Redesigning a nanobody against CutA

The target is the bacterial divalent-cation tolerance protein CutA.

Target sequence: MISDEVWLAISTFPDAEIAGTIAQQLVTAQLAACANVLPGARSIYRWRGKVENASETIVLFKTTRARFAELQKRLKELHPYDVAEIVALPVVDGLPAYLAWVNESCETPSVAKID

Starting nanobody, numbered sequentially along the chain: QVQLQESGGGLVQPGGSLRLSCAASGSISDSPTMGWYRQTPGNQRELVATIMPSGGLLYADSLKGRFTISRENAENTVYLQMNSLKPEDTAIYYCKYSVEETLGSVRDYWGQGTQVTVSS

The predicted pose of the binder on its target:
């Protein structure tokens, strides 16, 4: 049996303070092992036939395949956008100790008992 | 096009309670993000609490359950119930409404602020 897949989940936010507060909540809830809050993104996109520009904050969540559905649900509940960017990419390889740490950090309290 | 008015601030003794309110006037979209921020002299404003359009609640970690944010959608009004007030809660409290204009873009409206003073 292999450990659960590590997934990189990405979401964007209108400002860094909201993004950081949400990220703290989600890491505290063990829905992600870590969140990198990256302010200063310039988003360029088409909306209703028009090219728009926005200043945004990107958050990179290190989570697992098993936890992503709940992570997405909680992000949707807390997200300031109506249709938020919430996407995931599988991490295909990495430092074994780091990947193990992500799995351990995303375990629920009822599953994570150790003597 | 949207104006916000805070009320309910004032002077209170440690351990006391206050309820702040913020009413919006003018045209406002359905389900804005509504929140409270505070600022002490010489410092940047900090988030206190926010209600998301979905109804999700976000609180600054330092509050430890002492503050509760709520809203009245029919009146476009947001409230902050502050209990167990401490001298470090002394600040100007601002309400903020944020309206999504396009995907990935918001417009912010700020109130003028209401002073909360907790003195021993």
């Amino acid at each position: 049996m292999i450990s659960d897949e590590v997934w990189l989940a990405i979401s964007t936010f209108p400002d860094a303070e909201i993004a950081g507060t949400i990220a703290q909540q989600l890491v505290t809830a063990q829905l992600a092992a870590c969140a990198n809050v990256l302010p200063g993104a310039r988003s360029i996109y088409r909306w209703r036939g028009k090219v728009e520009n926005a200043s945004e904050t990107i958050v990179l969540f290190k989570t697992t395949r098993a936890r992503f559905a709940e992570l997405q649900k909680r992000l949707k509940e807390l997200h300031p956008y109506d249709v938020a960017e919430i996407v995931a990419l599988p991490v295909v390889d990495g430092l074994p100790a780091y990947l193990a740490w992500v799995n351990e950090s995303c375990e629920t309290p009822s599953v994570a008992k150790i003597d | 096009q949207v104006q916000l008015q805070e009320s309910g601030g004032g002077l209170v003794q440690p351990g006391g309670s206050l309820r702040l309110s913020c009413a919006a006037s003018g045209s406002i979209s359905d389900s804005p993000t509504m929140g409270w921020y505070r600022q002490t002299p010489g410092n940047q404003r900090e988030l206190v609490a926010t209600i998301m359009p979905s109804g999700g609640l976000l609180y600054a970690d330092s509050l430890k359950g002492r503050f509760t944010i709520s809203r009245e959608n029919a009146e476009n009004t947001v409230y902050l119930q502050m209990n167990s007030l401490k001298p470090e809660d002394t600040a100007i409290y601002y309400c903020k409404y944020s309206v999504e204009e396009t995907l990935g873009s918001v417009r912010d409206y700020w109130g003028q602020g209401t002073q909360v003073t907790v003195s021993s």

All structures and binding changes here are computed predictions, not experimental observations.

Round 1. Nanobody Thr33 grazes CutA's Pro80, and nanobody Pro53 grazes CutA's His79 and Pro80. What follows from changing threonine 33 to isoleucine and proline 53 to glutamate?

Prediction: The variant scores below the starting nanobody, which remains the working design. Its placement on CutA is uncertain, so contacts cannot explain the drop.

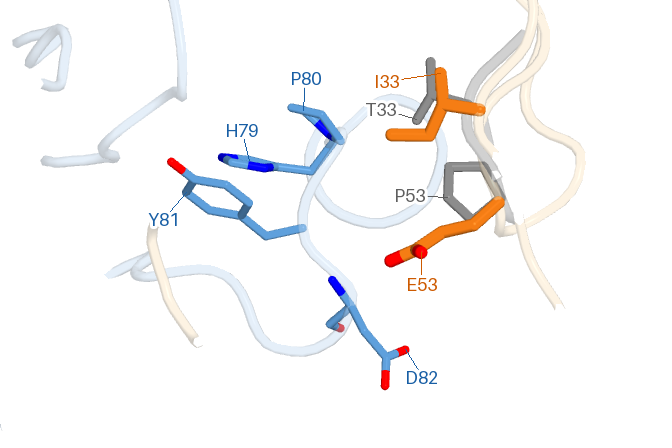
Threonine 33 to isoleucine and proline 53 to glutamate near CutA's His79 and Pro80, with old side chains gray, new ones orange and target residues blue. Throughout, dashed lines are the polar contacts of just the one model drawn; the discussion ignores those that don't recur across predictions.

Round 2. Nanobody Leu58 rests against CutA's helical residues Thr21, Ile22 and Gln25. How does leucine 58 to tyrosine fare alongside proline 53 to isoleucine, beside CutA's Pro80?

Prediction: Predicted affinity is much lower. No reliable binding arrangement emerges, and either replacement could be responsible.

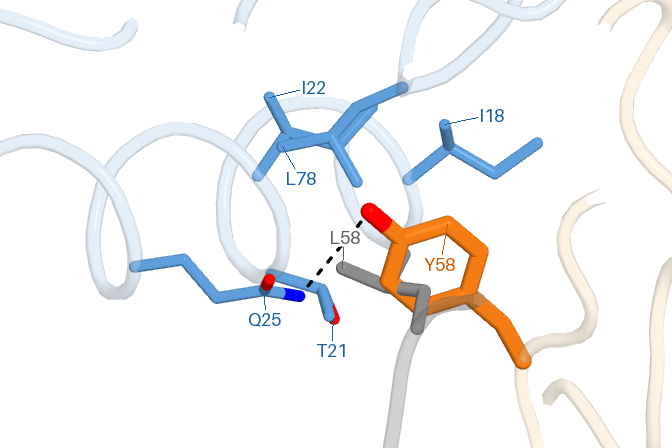
Leucine 58 to tyrosine, with CutA's Thr21, Ile22 and Gln25.

Round 3. In the nanobody's CDR3 loop, Val99 has no lasting target contact, while the Gly104 backbone hydrogen-bonds to CutA's Tyr81. What do valine 99 to threonine and glycine 104 to alanine do?

Prediction: The pair scores far above the working design, and both replacements carry forward. Ala104 keeps the backbone bond and now meets CutA's Tyr45, while Thr99 still has no steady partner. Nanobody Pro53 and Glu100 gain packing against CutA's Pro80 and Asp82, respectively. A methyl group that covers an aromatic ring and restrains the loop could explain the gain, though neither replacement is tested alone.

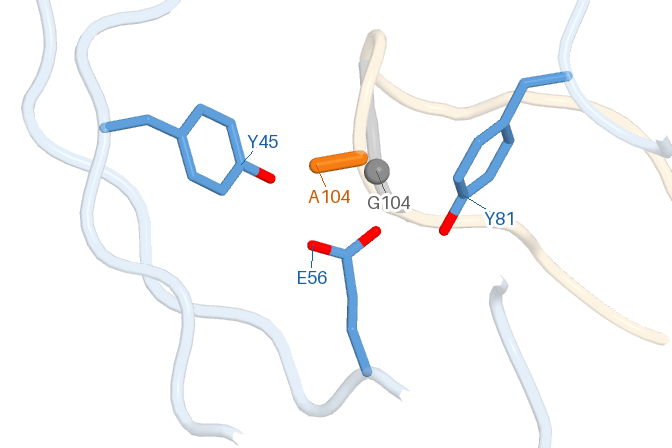
Glycine 104 to alanine, with CutA's Tyr45, Glu56 and Tyr81.

Round 4. Nanobody Val106 sits against CutA's Pro14 and Tyr81. What is the effect of valine 106 to phenylalanine?

Prediction: It scores far below the working design. The ring touches CutA's Tyr81 but trades Pro14 for Pro80, and nanobody Ala104 loses its backbone bond to Tyr81. The extra bulk probably displaces the loop from a site that suits compact valine.

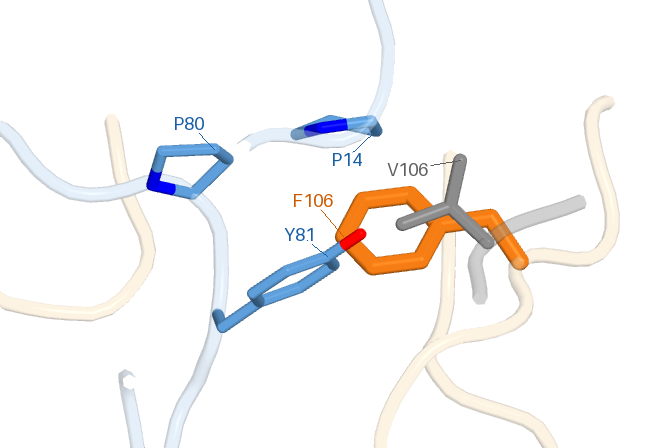
Valine 106 to phenylalanine, with CutA's Pro14, Pro80 and Tyr81.

Round 5. Nanobody Leu58 contacts CutA's Thr21 and Ile22, and nanobody Leu103 lies against CutA's Trp47. What happens with leucine 58 to phenylalanine and leucine 103 to lysine?

Prediction: Modelled affinity is much lower, and the complex is too uncertain for its contacts to be read. Added bulk at the helix or a charge beside the tryptophan might be at fault.

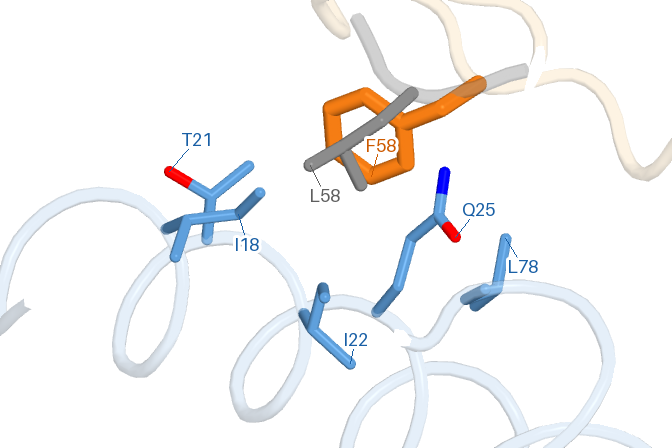
Leucine 58 to phenylalanine, with CutA's Thr21 and Ile22.

Round 6. Nanobody Ser54 touches CutA's Glu77 and hydrogen-bonds to its backbone. How does serine 54 to aspartate compare?

Prediction: Aspartate scores below serine. It forms a salt bridge with CutA's Lys76, and nanobody Gly56 gains a backbone bond to Glu77. However, the serine's bond is gone, and the new negative charge lies near CutA's Asp82. That repulsion may outweigh the salt bridge.

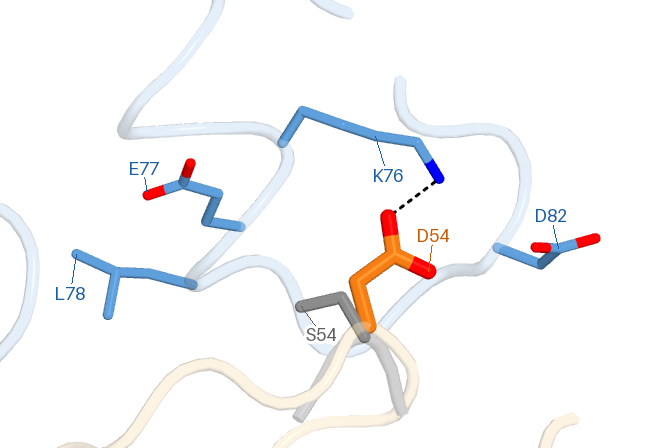
Serine 54 to aspartate, with CutA's Lys76, Glu77 and Asp82.

Round 7. Nanobody Thr102 lies against CutA's Tyr45 and Trp47, hydrogen-bonding to the tyrosine. What does threonine 102 to valine do?

Prediction: Expected affinity is much lower. Valine still touches Trp47 but loses both the bond and the packing with Tyr45, although nanobody Leu103 gains a backbone bond there. Since valine resembles threonine in shape, the missing hydroxyl is the likely cause.

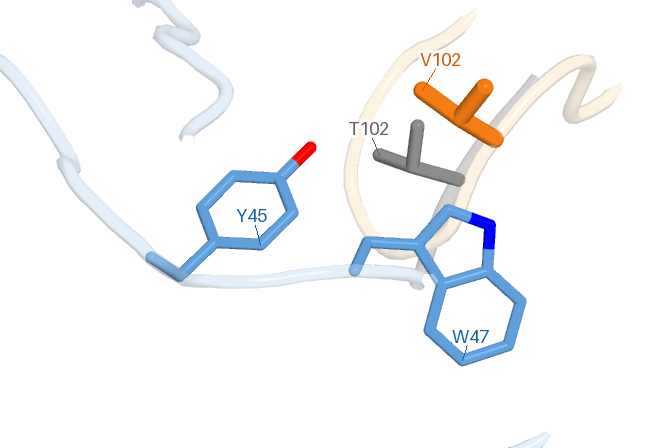
Threonine 102 to valine, with CutA's Tyr45 and Trp47.

Round 8. Nanobody Thr102 and Ala104 both touch CutA's Tyr45. What comes of threonine 102 to phenylalanine with alanine 104 to leucine?

Prediction: This variant scores far below the working design and cannot be placed reliably. Losing the hydroxyl again may contribute, but the leucine's share is unknown.

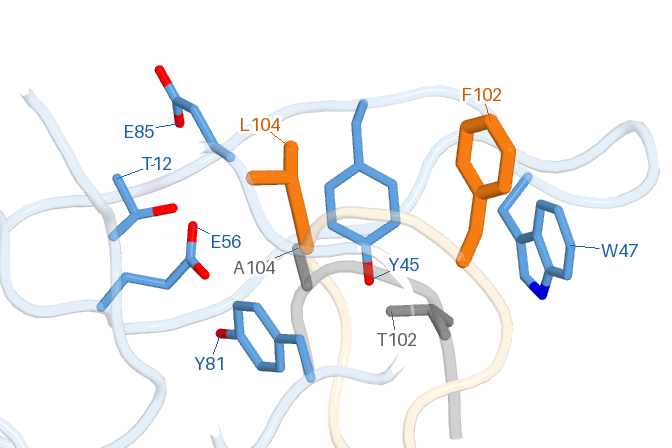
Threonine 102 to phenylalanine and alanine 104 to leucine, with CutA's Tyr45, Trp47 and Tyr81.

Round 9. Nanobody Glu100 contacts CutA's Tyr81 and Asp82, bonding to the latter's backbone, while nanobody Thr33 skims CutA's Pro80. How do threonine 33 to valine and glutamate 100 to tyrosine fare?

Prediction: Together they give lower predicted affinity. Both new residues lean on Pro80, and Tyr100 bonds to its backbone instead of Asp82's. Nanobody Pro53 and Val106 lose their packing, suggesting that the new contacts come at the expense of existing ones.

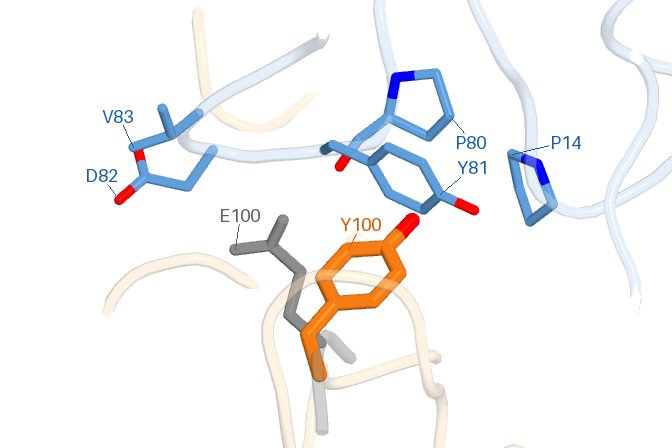
Glutamate 100 to tyrosine, with CutA's Pro80, Tyr81 and Asp82.

Round 10. With nanobody Glu100 still against CutA's Tyr81 and Asp82, what does glutamate 100 to glutamine do?

Prediction: Glutamine scores above glutamate and joins the working design. It stays against Tyr81 and hydrogen-bonds to the backbones of CutA's Asp82 and Val83. Nanobody Ser54 switches its bond to CutA's Lys76. The neutral amide probably helps by donating hydrogen bonds and removing a negative charge beside Asp82.

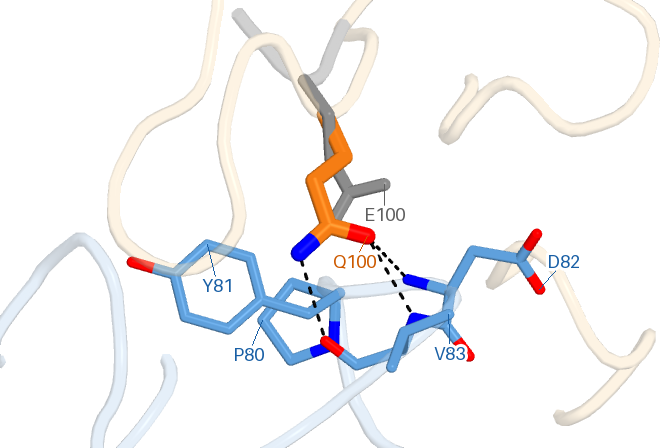
Glutamate 100 to glutamine, with CutA's Tyr81, Asp82 and Val83.

Round 11. Nanobody Leu103 nestles against CutA's Trp47 and Val83. What follows from leucine 103 to glycine?

Prediction: Computed affinity is lower. Glycine only brushes CutA's Tyr45, Trp47 and Tyr81, so the cost likely reflects lost hydrophobic packing and perhaps a looser loop.

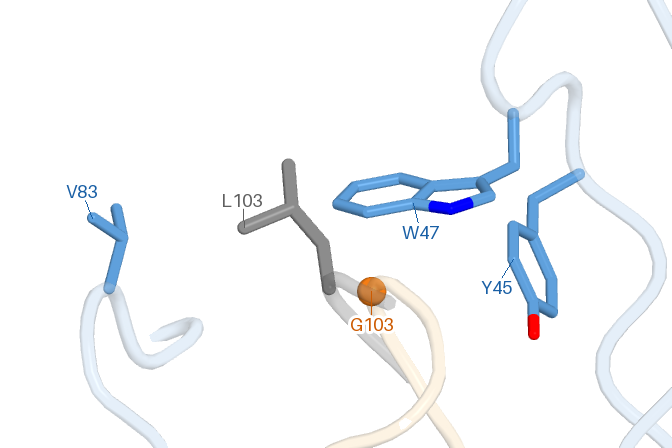
Leucine 103 to glycine, with CutA's Tyr45, Trp47 and Val83.

Round 12. Nanobody Gly56 shares a backbone hydrogen bond with CutA's Glu77, and nanobody Leu57 grazes CutA's Leu78. What about glycine 56 to lysine and leucine 57 to phenylalanine?

Prediction: The pair scores about level with the working design and is not kept. Lys56 rests against Glu77 without the backbone bond, while Phe57 hardly reaches Leu78. Gains and losses may roughly cancel.

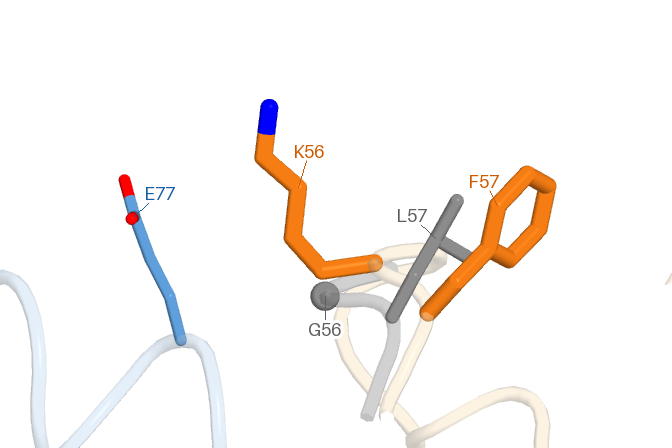
Glycine 56 to lysine and leucine 57 to phenylalanine, with CutA's Glu77.

Round 13. Nanobody Gln100 bonds to CutA's backbone at Asp82 and Val83, and nanobody Ala104 contacts CutA's Tyr45 and Tyr81. What happens with glutamine 100 to valine and alanine 104 to lysine?

Prediction: Predicted affinity is higher, and both replacements enter the working design. Val100 gives up the hydrogen bonds but sits against Tyr81 and Asp82. Lys104 keeps alanine's contacts, hydrogen-bonds to CutA's Thr12 and forms salt bridges with CutA's Glu56 and Glu85. Reaching this acidic pair plausibly helps, though the two replacements' effects are not separated.

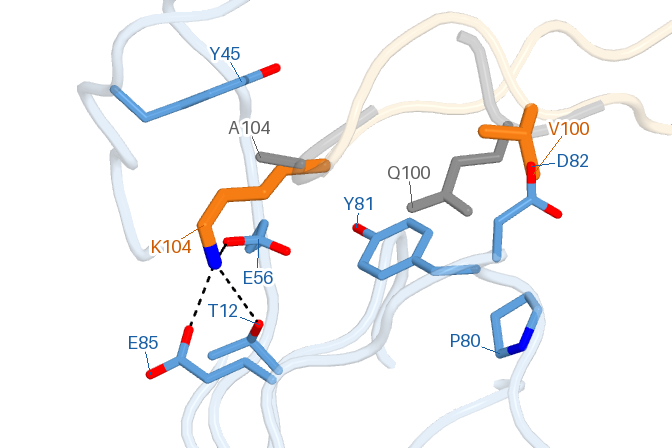
Glutamine 100 to valine and alanine 104 to lysine, with CutA's Thr12, Glu56, Tyr81 and Glu85.

Round 14. Nanobody Leu58 covers CutA's Thr21 and Ile22, while nanobody Glu101 skims CutA's Trp47. How do leucine 58 to serine and glutamate 101 to phenylalanine compare?

Prediction: They score far below the working design. Ser58 hydrogen-bonds to CutA's Gln25 but loses the leucine's packing, and Phe101 makes only glancing contact with Trp47. Uncovering the helix is a plausible cause, although the phenylalanine may contribute.

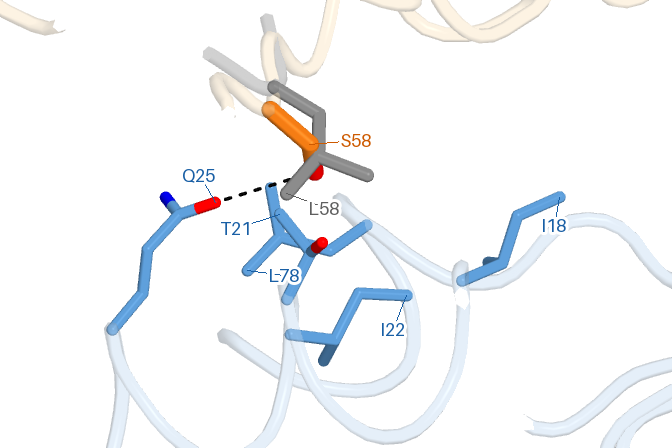
Leucine 58 to serine, with CutA's Thr21, Ile22 and Gln25.

Round 15. Nanobody Lys104 reaches along CutA's Tyr45 to Thr12, Glu56 and Glu85. What does lysine 104 to tyrosine do?

Prediction: Tyrosine scores below lysine. It lies against CutA's Tyr45, Glu56 and Tyr81, with backbone bonds to both tyrosines, but the salt bridges and the Thr12 bond disappear. Positive charge appears to suit this site better than aromatic packing.

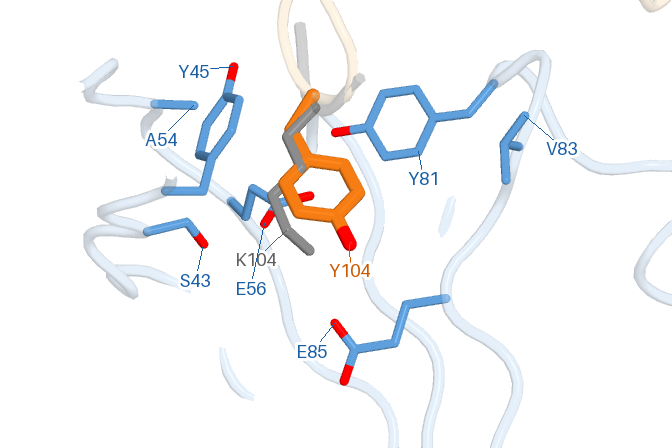
Lysine 104 to tyrosine, with CutA's Tyr45, Glu56 and Glu85.

Round 16. Nanobody Leu58 rests on CutA's Thr21 and Ile22, and nanobody Lys104 pairs with CutA's Glu56 and Glu85. What if leucine 58 to histidine accompanies lysine 104 to tyrosine?

Prediction: Modelled affinity is much lower than the working design's. Tyr104 again lacks the salt bridges, while His58 keeps the helix contacts and bonds to CutA's Gln25 and the Leu78 backbone. The drop exceeds that for tyrosine alone, suggesting a cost from histidine that its contacts do not explain.

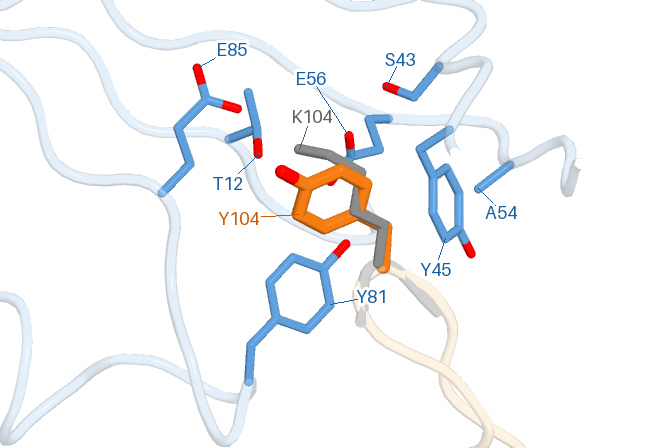
Lysine 104 to tyrosine in the double variant, with CutA's Thr12, Tyr45, Glu56 and Glu85.

The best design comes from round 13 and scores far above the start, with a confidently modelled interface. Its net replacements are valine 99 to threonine, glutamate 100 to valine and glycine 104 to lysine.

Final sequence: QVQLQESGGGLVQPGGSLRLSCAASGSISDSPTMGWYRQTPGNQRELVATIMPSGGLLYADSLKGRFTISRENAENTVYLQMNSLKPEDTAIYYCKYSTVETLKSVRDYWGQGTQVTVSS

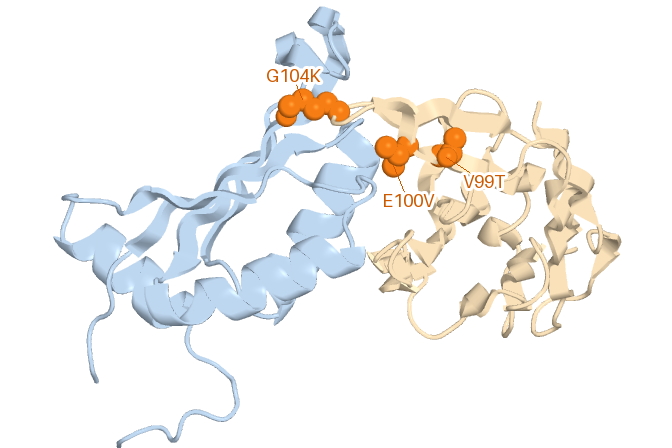
The final complex, with CutA pale blue, the nanobody pale orange and side chains that differ from the start as orange spheres.

The predictions favor a nanobody whose CDR3 fits around CutA's Tyr45, Trp47 and Tyr81. That means an uncharged valine or glutamine at 100, threonine's hydroxyl at 102, a hydrophobic leucine at 103, a lysine at 104 reaching CutA's Glu56 and Glu85, and a compact valine at 106. In CDR2, they favor keeping Met52 and Pro53 against CutA's Pro80, Ser54 beside CutA's Glu77, and Leu58 on the helix, though Met52 is never varied and Pro53 and Leu58 change only in paired replacements. They disfavor negative charge near CutA's Asp82, a bulky ring at nanobody position 106, and new contacts that sacrifice the hydrogen bonds from nanobody positions 102 and 104.